# Design review: a minibinder against the putative NrdI-like protein

The target is a bacterial putative NrdI-like protein.

Target sequence: MQYIQVYYISLSGNTTDFLKRVNQYICANYGMELNIVNIKDKVKDGESIYFQATEPYFSFLPAYLEGGNGLDTGFTEILTTPLKEFIAYKENRKLCLGVVGSGNRNFNKQFCLTAYQYADTFGFPVIDEFELRGTNEDVGRIGDKMVAMINDREGVK

Starting binder sequence: QRLLTAEDVLEYLKEEFGFEPEQYDPEATSPAEIAAIRAAVEALLASDRVNEEARRLLRFIRRNLQ

Here is the predicted structure of the unmutated complex.
């Protein structure tokens, strides 16, 4: 079965649960699967995050932020930096097709900011966003985008 | 000595108060519940029981709660 690689951060299980729903959707609609790797789990298990990606992938992360150093844009990511380190390692950023941001406007007005910071730093797009647990519409929309982008990448060669 | 991690703090707040930053709904959370969560956050920040990543999480929660 064809797989789409995902390297992501999930701190509370929210993003993992969303990705499992996307996996069910793309399996049912496209006969494809996600291979999801939570970079935070590798850190917790004492495994190295400094390995090279070998195929195109997507990344997912929530926004956890602290205030900057007095600049008007000065938000700094917290808790999710191991994913940034993985993407920055060697050529990994060149294989990232895009990032999906998540958050909760009820709690954090900058609810997807970290995904946009990654897009700016590494040069890949923010392809979508979802709030809270994500709706079934979010699952279908994001699943369809990921499949389309993987197919385009493989067709362009 | 093992200090409490950010994940330990997230699990604690979920178990004790049903609070999750990524799913928090202020319209479903009473002022008394919010006050209890805030007090727990302040108590952890005043302690020496949490690691630095957990302190950053707690400050993030304190700033954005309510």
């Amino acid at each position: 079965m064809q797989y789409i690689q995902v390297y992501y951060i999930s701190l509370s299980g929210n993003t993992t649960d969303f990705l499992k729903r996307v996996n069910q959707y793309i399996c049912a609609n496209y006969g494809m699967e996600l291979n999801i790797v939570n970079i935070k789990d590798k850190v917790k298990d004492g495994e190295s995050i400094y390995f090279q990606a070998t195929e195109p992938y997507f990344s997912f992360l929530p926004a956890y932020l602290e205030g900057g150093n007095g600049l008007d844009t000065g938000f700094t990511e917290i808790l999710t930096t191991p994913l940034k380190e993985f993407i920055a390692y060697k050529e990994n950023r060149k294989l990232c097709l895009g990032v999906v941001g998540s958050g909760n406007r009820n709690f954090n007005k900058q609810f997807c900011l970290t995904a946009y910071q990654y897009a700016d730093t590494f040069g890949f797009p923010v392809i979508d966003e979802f709030e809270l647990r994500g709706t079934n519409e979010d699952v279908g929309r994001i699943g369809d985008k990921m499949v389309a982008m993987i197919n385009d990448r493989e067709g362009v060669k | 000595q093992r200090l409490l991690t950010a994940e330990d703090v997230l699990e604690y707040l979920k178990e004790e108060f049903g609070f999750e930053p990524e799913q928090y709904d202020p319209e479903a959370t009473s002022p008394a519940e919010i006050a209890a969560i805030r007090a727990a956050v302040e108590a952890l920040l005043a302690s020496d029981r949490v690691n630095e990543e957990a302190r950053r999480l707690l400050r993030f929660i304190r700033r954005n709660l309510q």

All structures and effects on binding here are a prediction model's plausible estimates, and none has been measured.

## Step 1: Glu53Ile

Binder Glu53, in helix 3, forms a salt bridge with target Lys40 and rests against target Leu79. For the Glu53Ile variant, the predicted binding affinity declines. Isoleucine only grazes target Ile78 and Leu79, so it probably gives up the charge pair for too little hydrophobic contact. The starting design remains the parent sequence.

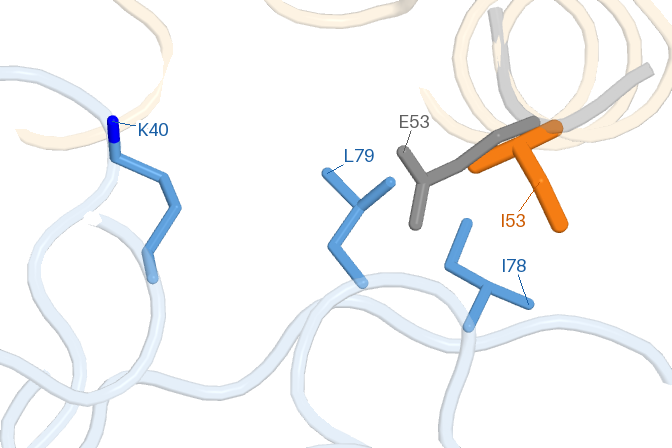
Glu53Ile, with the old side chain in gray, the new one in orange, and target Lys40, Ile78 and Leu79 in blue. In every panel, a dashed line is a polar contact in that particular model; the description keeps to bonds found in a majority of the models.

## Step 2: Gln23Leu/Leu57Phe/Phe60Tyr

Binder loop residue Gln23 hydrogen-bonds to target Asn14 and Arg133. In helix 3, Leu57 meets target Tyr64 and Leu79, while Phe60 lies against target Tyr64, Leu65, Ile78, Phe107 and Asn108. With these changes, the binder is predicted to grip the target better, and it becomes the parent sequence.

Leu23 packs against target Leu132 and Arg133, Phe57 keeps its predecessor's partners, and Tyr60 retains target Tyr64, Ile78 and Phe107. Binder Leu10 also reaches target Ser12, and Glu22 bonds to target Asn14. Better nonpolar packing may help, but this step cannot apportion the credit.

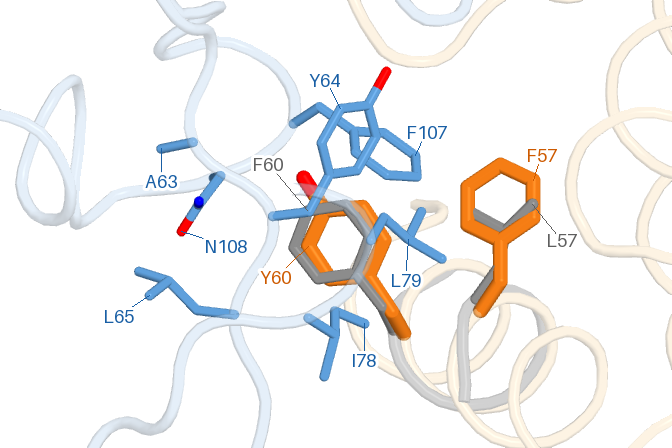
Phe60Tyr and Leu57Phe beside target Tyr64, Ile78, Leu79 and Phe107.

## Step 3: Phe19His

Phe19, in the binder loop, sits against target Phe107. The Phe19His variant is expected to leave the binder much less able to bind the target. No reliable bound arrangement emerges, so new contacts cannot be read. A smaller, more polar ring may be a poor partner for the target's phenyl ring. Phe19 stays.

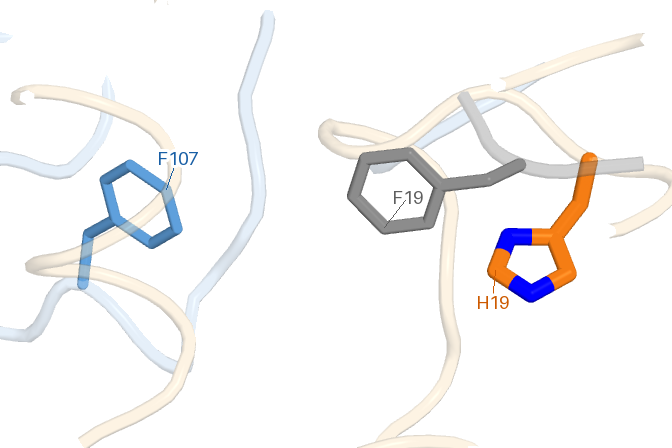
Phe19His next to target Phe107.

## Step 4: Glu7Gln/Lys14Phe/Pro26His

In binder helix 1, Glu7 forms a salt bridge with target Lys40, and Lys14 brushes target Ser12. Loop residue Pro26 contacts target Asn106. Binding-wise, the variant is predicted to be severely impaired, and it is dropped.

Gln7 touches target Lys40 without the charge pair, Phe14 has no lasting partner, and His26 only skims target Asn106. Other contacts shift, including the loss of binder Leu65 from target Phe107. The missing salt bridge plausibly contributes, though no change is isolated.

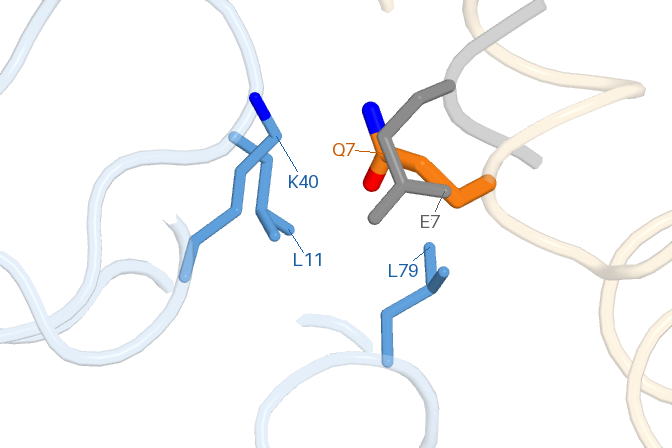
Glu7Gln with target Leu11, Lys40 and Leu79.

## Step 5: Arg63Glu

Arg63, in binder helix 3, hydrogen-bonds to the backbone of target Gly67. For the Arg63Glu variant, the computed affinity declines. Glutamate makes only glancing contact with the target loop from Leu65 to Gly68. It cannot donate a hydrogen bond as arginine does, and it may be repelled by target Glu66. A new salt bridge from binder Arg59 to that glutamate apparently fails to compensate, and Arg63 is retained.

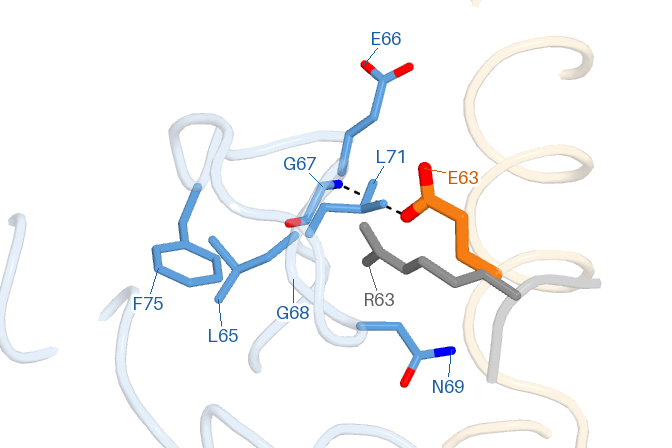
Arg63Glu alongside target Leu65, Glu66, Gly67 and Gly68.

## Step 6: Asn64Met

Binder Asn64, at the end of helix 3, leans on target Phe107. With Asn64Met, the binder is modelled as gripping the target far worse, and it cannot be placed with confidence. The contacts offer no explanation, although a longer side chain might crowd the binder residues gathered around that ring. The parent sequence stands.

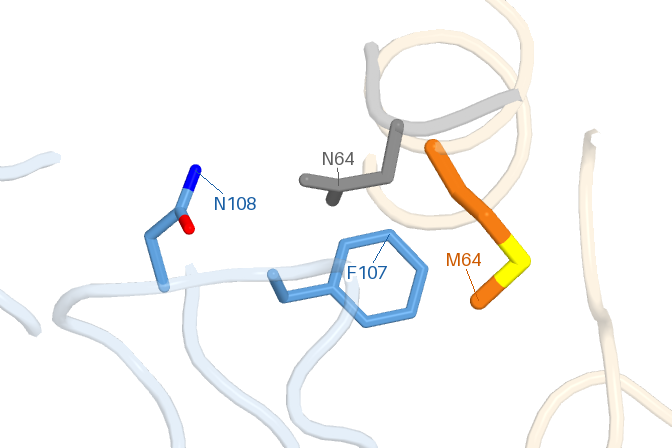
Asn64Met near target Phe107 and Asn108.

## Step 7: Arg56His

Arg56, in binder helix 3, pairs its charge with target Glu66 and lies along target Ile78. The Arg56His variant is predicted to leave the binder less able to bind. Histidine keeps both partners, but the salt bridge becomes a hydrogen bond. Arginine's reach and charge probably suit this spot better, even though binder Arg59 now pairs with target Glu66. The change is not kept.

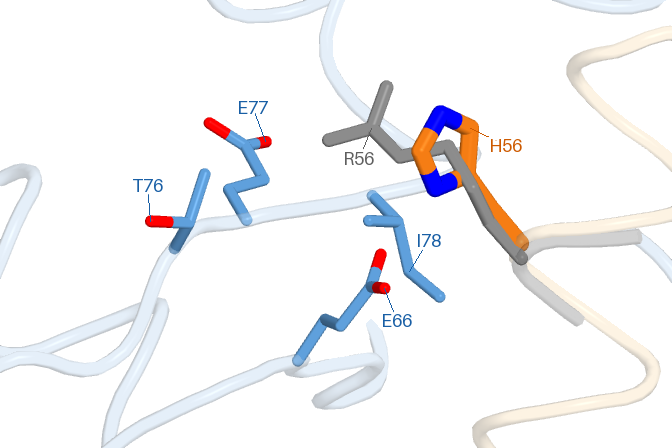
Arg56His with target Glu66, Thr76, Glu77 and Ile78.

## Step 8: Leu23Lys/Tyr24Ala/Leu65Met

Binder Leu23 contacts target Leu132 and Arg133. Tyr24 bonds through its backbone to target Asn104 and, like Leu65 in the binder's tail, touches target Phe107. In predicted binding, the variant is heavily impaired, and it is set aside. It yields no trustworthy complex. Adding charge at a nonpolar contact and removing an aromatic ring could both hurt, but the three changes cannot be separated.

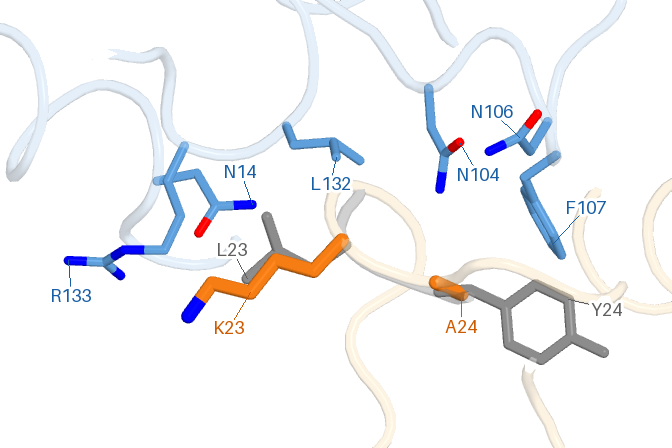
Leu23Lys and Tyr24Ala among target Asn104, Phe107, Leu132 and Arg133.

## Step 9: Glu7Ser/Glu22Arg/Arg63Asn

Binder Glu7 pairs with target Lys40, and Arg63 bonds to target Gly67. Loop residue Glu22 hydrogen-bonds to target Ser12, Asn14 and Tyr64 and packs against target Pro62 and Tyr64. For this variant, the predicted affinity falls sharply, and the binder's placement becomes uncertain. A bulky cation may not fit the site that holds Glu22, though either other change could matter too. None is carried forward.

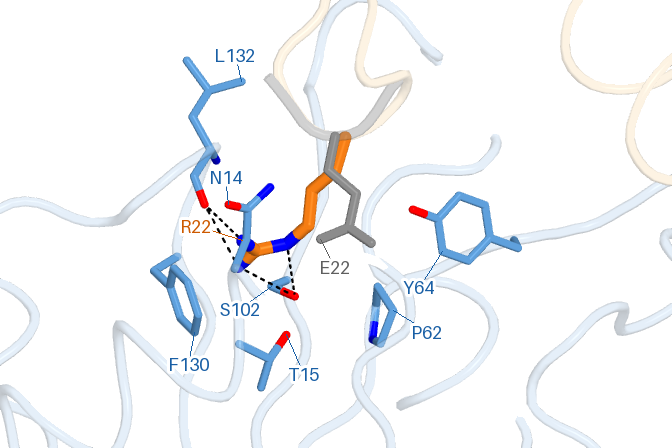
Glu22Arg with target Asn14, Pro62 and Tyr64.

## Step 10: Leu23Trp

In the parent sequence, Leu23 rests on target Leu132 and Arg133. With Leu23Trp, the binder is expected to grip the target far worse. Tryptophan keeps those partners and adds a hydrogen bond to target Asn14, but binder Glu22 loses both its own bond to that residue and its packing against target Tyr64. The large ring seems to gain contact at its neighbour's expense, and leucine stays.

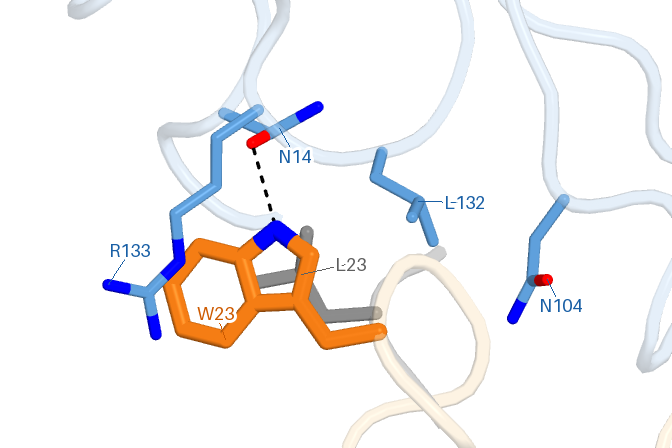
Leu23Trp beside target Asn14, Leu132 and Arg133.

## Step 11: Glu20Asp

Glu20, in the binder loop, makes only faint contact with target Ser12. The Glu20Asp variant is predicted to leave the binder better able to bind, and it becomes the parent sequence. Asp20 hydrogen-bonds to target Ser12 and Asn14, while binder Lys14 now bonds to the side chain and backbone of target Ser12. The shorter side chain probably holds the same charge where these polar groups can use it.

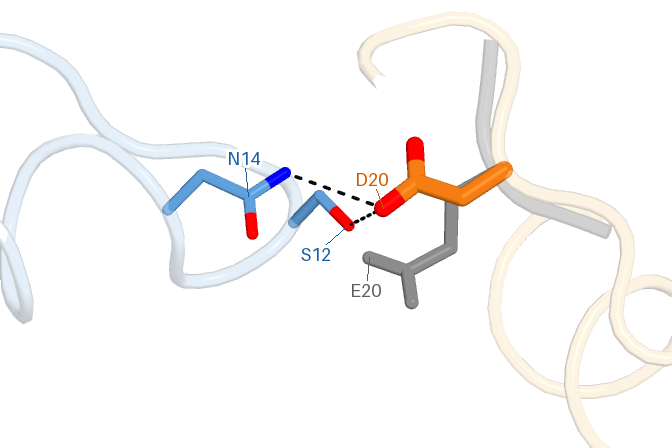
Glu20Asp with target Ser12 and Asn14.

## Step 12: Glu22Asp/Glu53Phe/Leu65Val

Binder Glu22 bonds to target Asn14 and Tyr64, Glu53 engages target Lys40 and Leu79, and binder Leu65 touches target Phe107. Binding-wise, the variant is modelled as greatly impaired, with no dependable bound structure. Shorter reach at positions 22 and 65 may contribute, as may losing the Glu53 salt bridge, which echoes step 1. The parent sequence is unchanged.

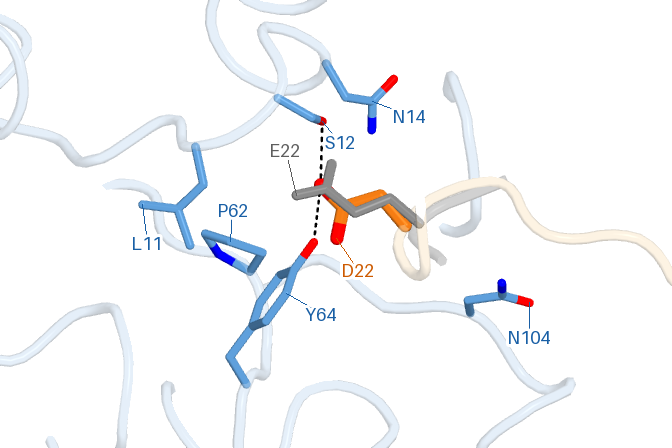
Glu22Asp amid target Ser12, Asn14, Pro62 and Tyr64.

## Step 13: Tyr24Arg

Binder Tyr24 offers its backbone to target Asn104 and packs against target Phe107. For the Tyr24Arg variant, the computed affinity drops steeply. The backbone hydrogen bond survives but the packing does not, and binder Lys14, Asp20 and Glu22 lose bonds to target Ser12 or Asn14. This suggests that the ring both covers target Phe107 and steadies the binder loop. Tyr24 is kept.

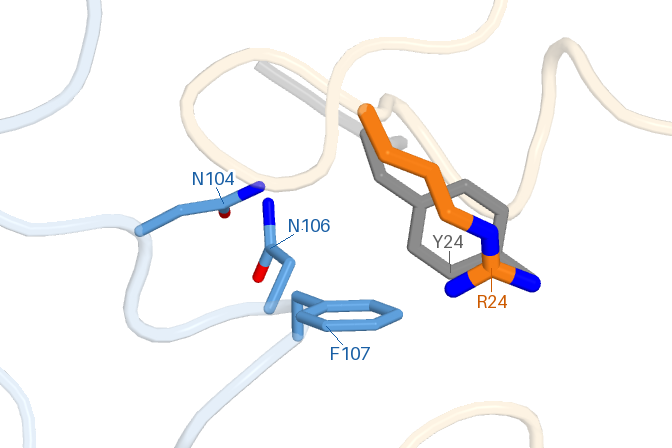
Tyr24Arg near target Asn104, Asn106 and Phe107.

## Step 14: Arg49Ser/Glu52Asp/Phe57Leu

Binder Arg49, in a loop, and Glu52, in helix 3, have no persistent target partners, while Phe57 contacts target Tyr64 and Leu79. With these changes, the binder is predicted to grip the target about the same. Ser49 and Asp52 remain unengaged and Leu57 keeps the same partners, although some contact with target Ser12 is lost elsewhere. Position 57 appears to accept either hydrophobic residue. The changes are not adopted.

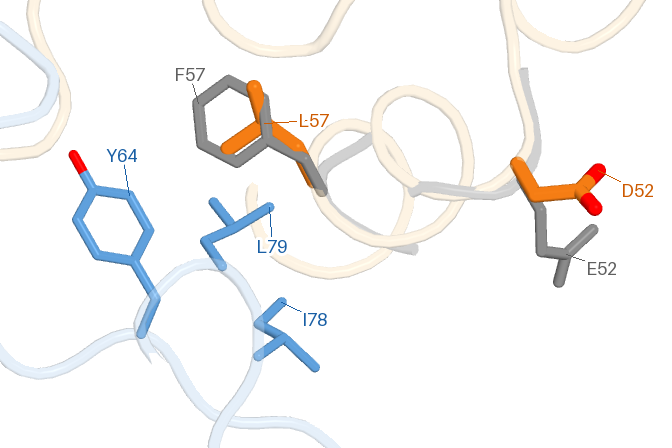
Phe57Leu and Glu52Asp, shown with target Tyr64, Ile78 and Leu79.

## Step 15: Glu7Tyr

Binder Glu7 lies against target Lys40 and forms a salt bridge with it. The Glu7Tyr variant is expected to leave the binder less able to bind. Tyrosine touches target Leu11 and Lys40 and bonds to the backbone of target Leu79. However, the salt bridge disappears, and binder Leu10 and Lys14 lose contacts with target Ser12. Those losses seem to outweigh the added packing, and the change is dropped.

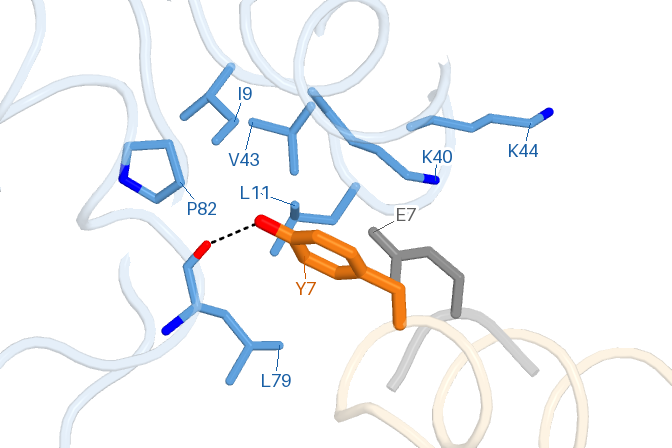
Glu7Tyr among target Leu11, Lys40, Lys44 and Leu79.

## Step 16: Glu7Asp

The parent sequence still has Glu7 in helix 1, paired with target Lys40. In predicted binding, the Glu7Asp variant is improved, and it becomes the parent sequence. Aspartate keeps the salt bridge without the accompanying packing. No new contact explains the gain, though a shorter acid may give up less flexibility in forming the pair.

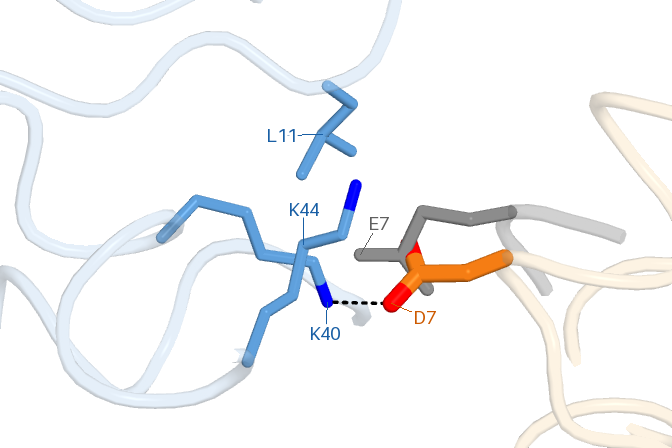
Glu7Asp with target Leu11, Lys40 and Lys44.

## Step 17: Leu23Gln

Binder Leu23 now touches target Asn14, Leu132 and Arg133, and this change restores the starting residue. For the Leu23Gln variant, the modelled affinity declines. Glutamine still meets target Leu132 and Arg133 and bonds to target Asn14, but binder Asp20 and Glu22 lose their bonds to that asparagine. As with tryptophan, a hydrogen-bonding side chain here seems to compete with its neighbours. Leu23 stays, and it probably supplies part of the gain in step 2.

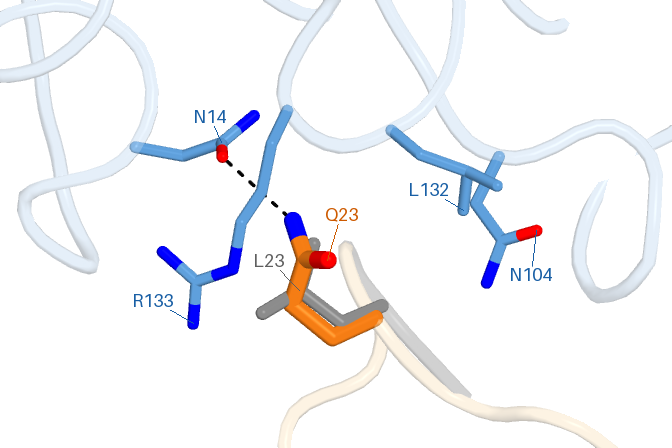
Leu23Gln beside target Asn14, Leu132 and Arg133.

## Step 18: Lys14Phe/Glu22Asp/Tyr60Ala

Binder Lys14 bonds to target Ser12, Glu22 engages target Asn14, Pro62 and Tyr64, and Tyr60 covers target Tyr64, Ile78 and Phe107. With these changes, the binder is predicted to grip the target far worse, and they are discarded.

Phe14 finds no stable partner, Asp22 bonds to target Ser12 and Tyr64 but leaves target Pro62, and Ala60 scarcely reaches the target. Lost aromatic packing and disturbed hydrogen bonds are both plausible causes, and neither is isolated.

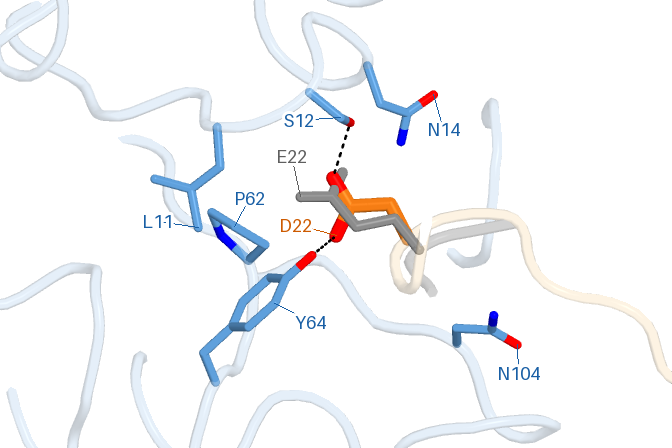
Glu22Asp with target Ser12, Asn14, Pro62 and Tyr64.

## The resulting design

The best design is the parent sequence from step 16, carrying Glu7Asp/Glu20Asp/Gln23Leu/Leu57Phe/Phe60Tyr. It is predicted to bind far better than the starting design, with a confidently modelled interface.

Final binder sequence: QRLLTADDVLEYLKEEFGFDPELYDPEATSPAEIAAIRAAVEALLASDRVNEEARRFLRYIRRNLQ

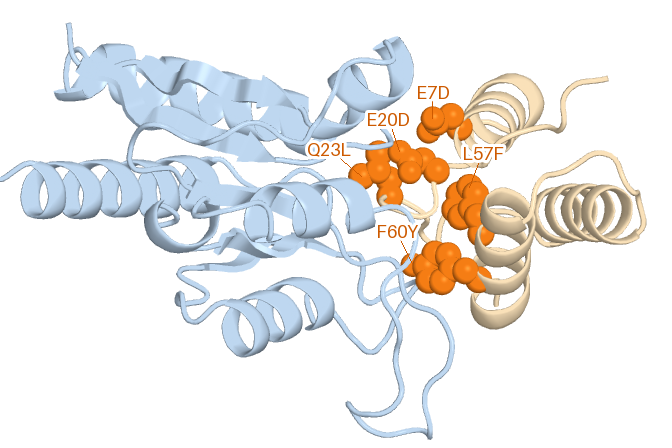
The whole final complex, with the target in pale blue, the binder in pale orange, and side chains that differ from the start as orange spheres.

## What this target wants from a binder

The predictions favor close packing around target Phe107, supplied by binder Phe19, Pro21, Tyr24, Tyr60, Ile61, Asn64 and Leu65. Positions 19 and 24 do best with their original aromatic rings, and position 64 with asparagine: Phe19His, Tyr24Arg and Asn64Met each carry a large predicted cost. Position 57 appears to accept leucine or phenylalanine. An aromatic residue at 60 looks useful, although it is never changed alone.

At target Ser12 and Asn14, the predictions favor a hydrogen-bond network from binder Lys14, Asp20 and Glu22, with a moderately sized nonpolar leucine at 23. The case for Lys14 and Glu22 rests on contacts and combined changes only.

The predictions also favor complementary charges: aspartate at binder position 7 for target Lys40, and arginines at 56 and 63 for target Glu66 and the Gly67 backbone. Glutamate is preferred to isoleucine at 53, though its salt bridge is absent from the final model.

The changes to avoid, on these predictions, are those that trade a charge pair for bulk or win a hydrogen bond by displacing a neighbour's. Shortening an acid helps at 7 and 20, but both variants containing Glu22Asp fare far worse, so side-chain length needs judging at each position.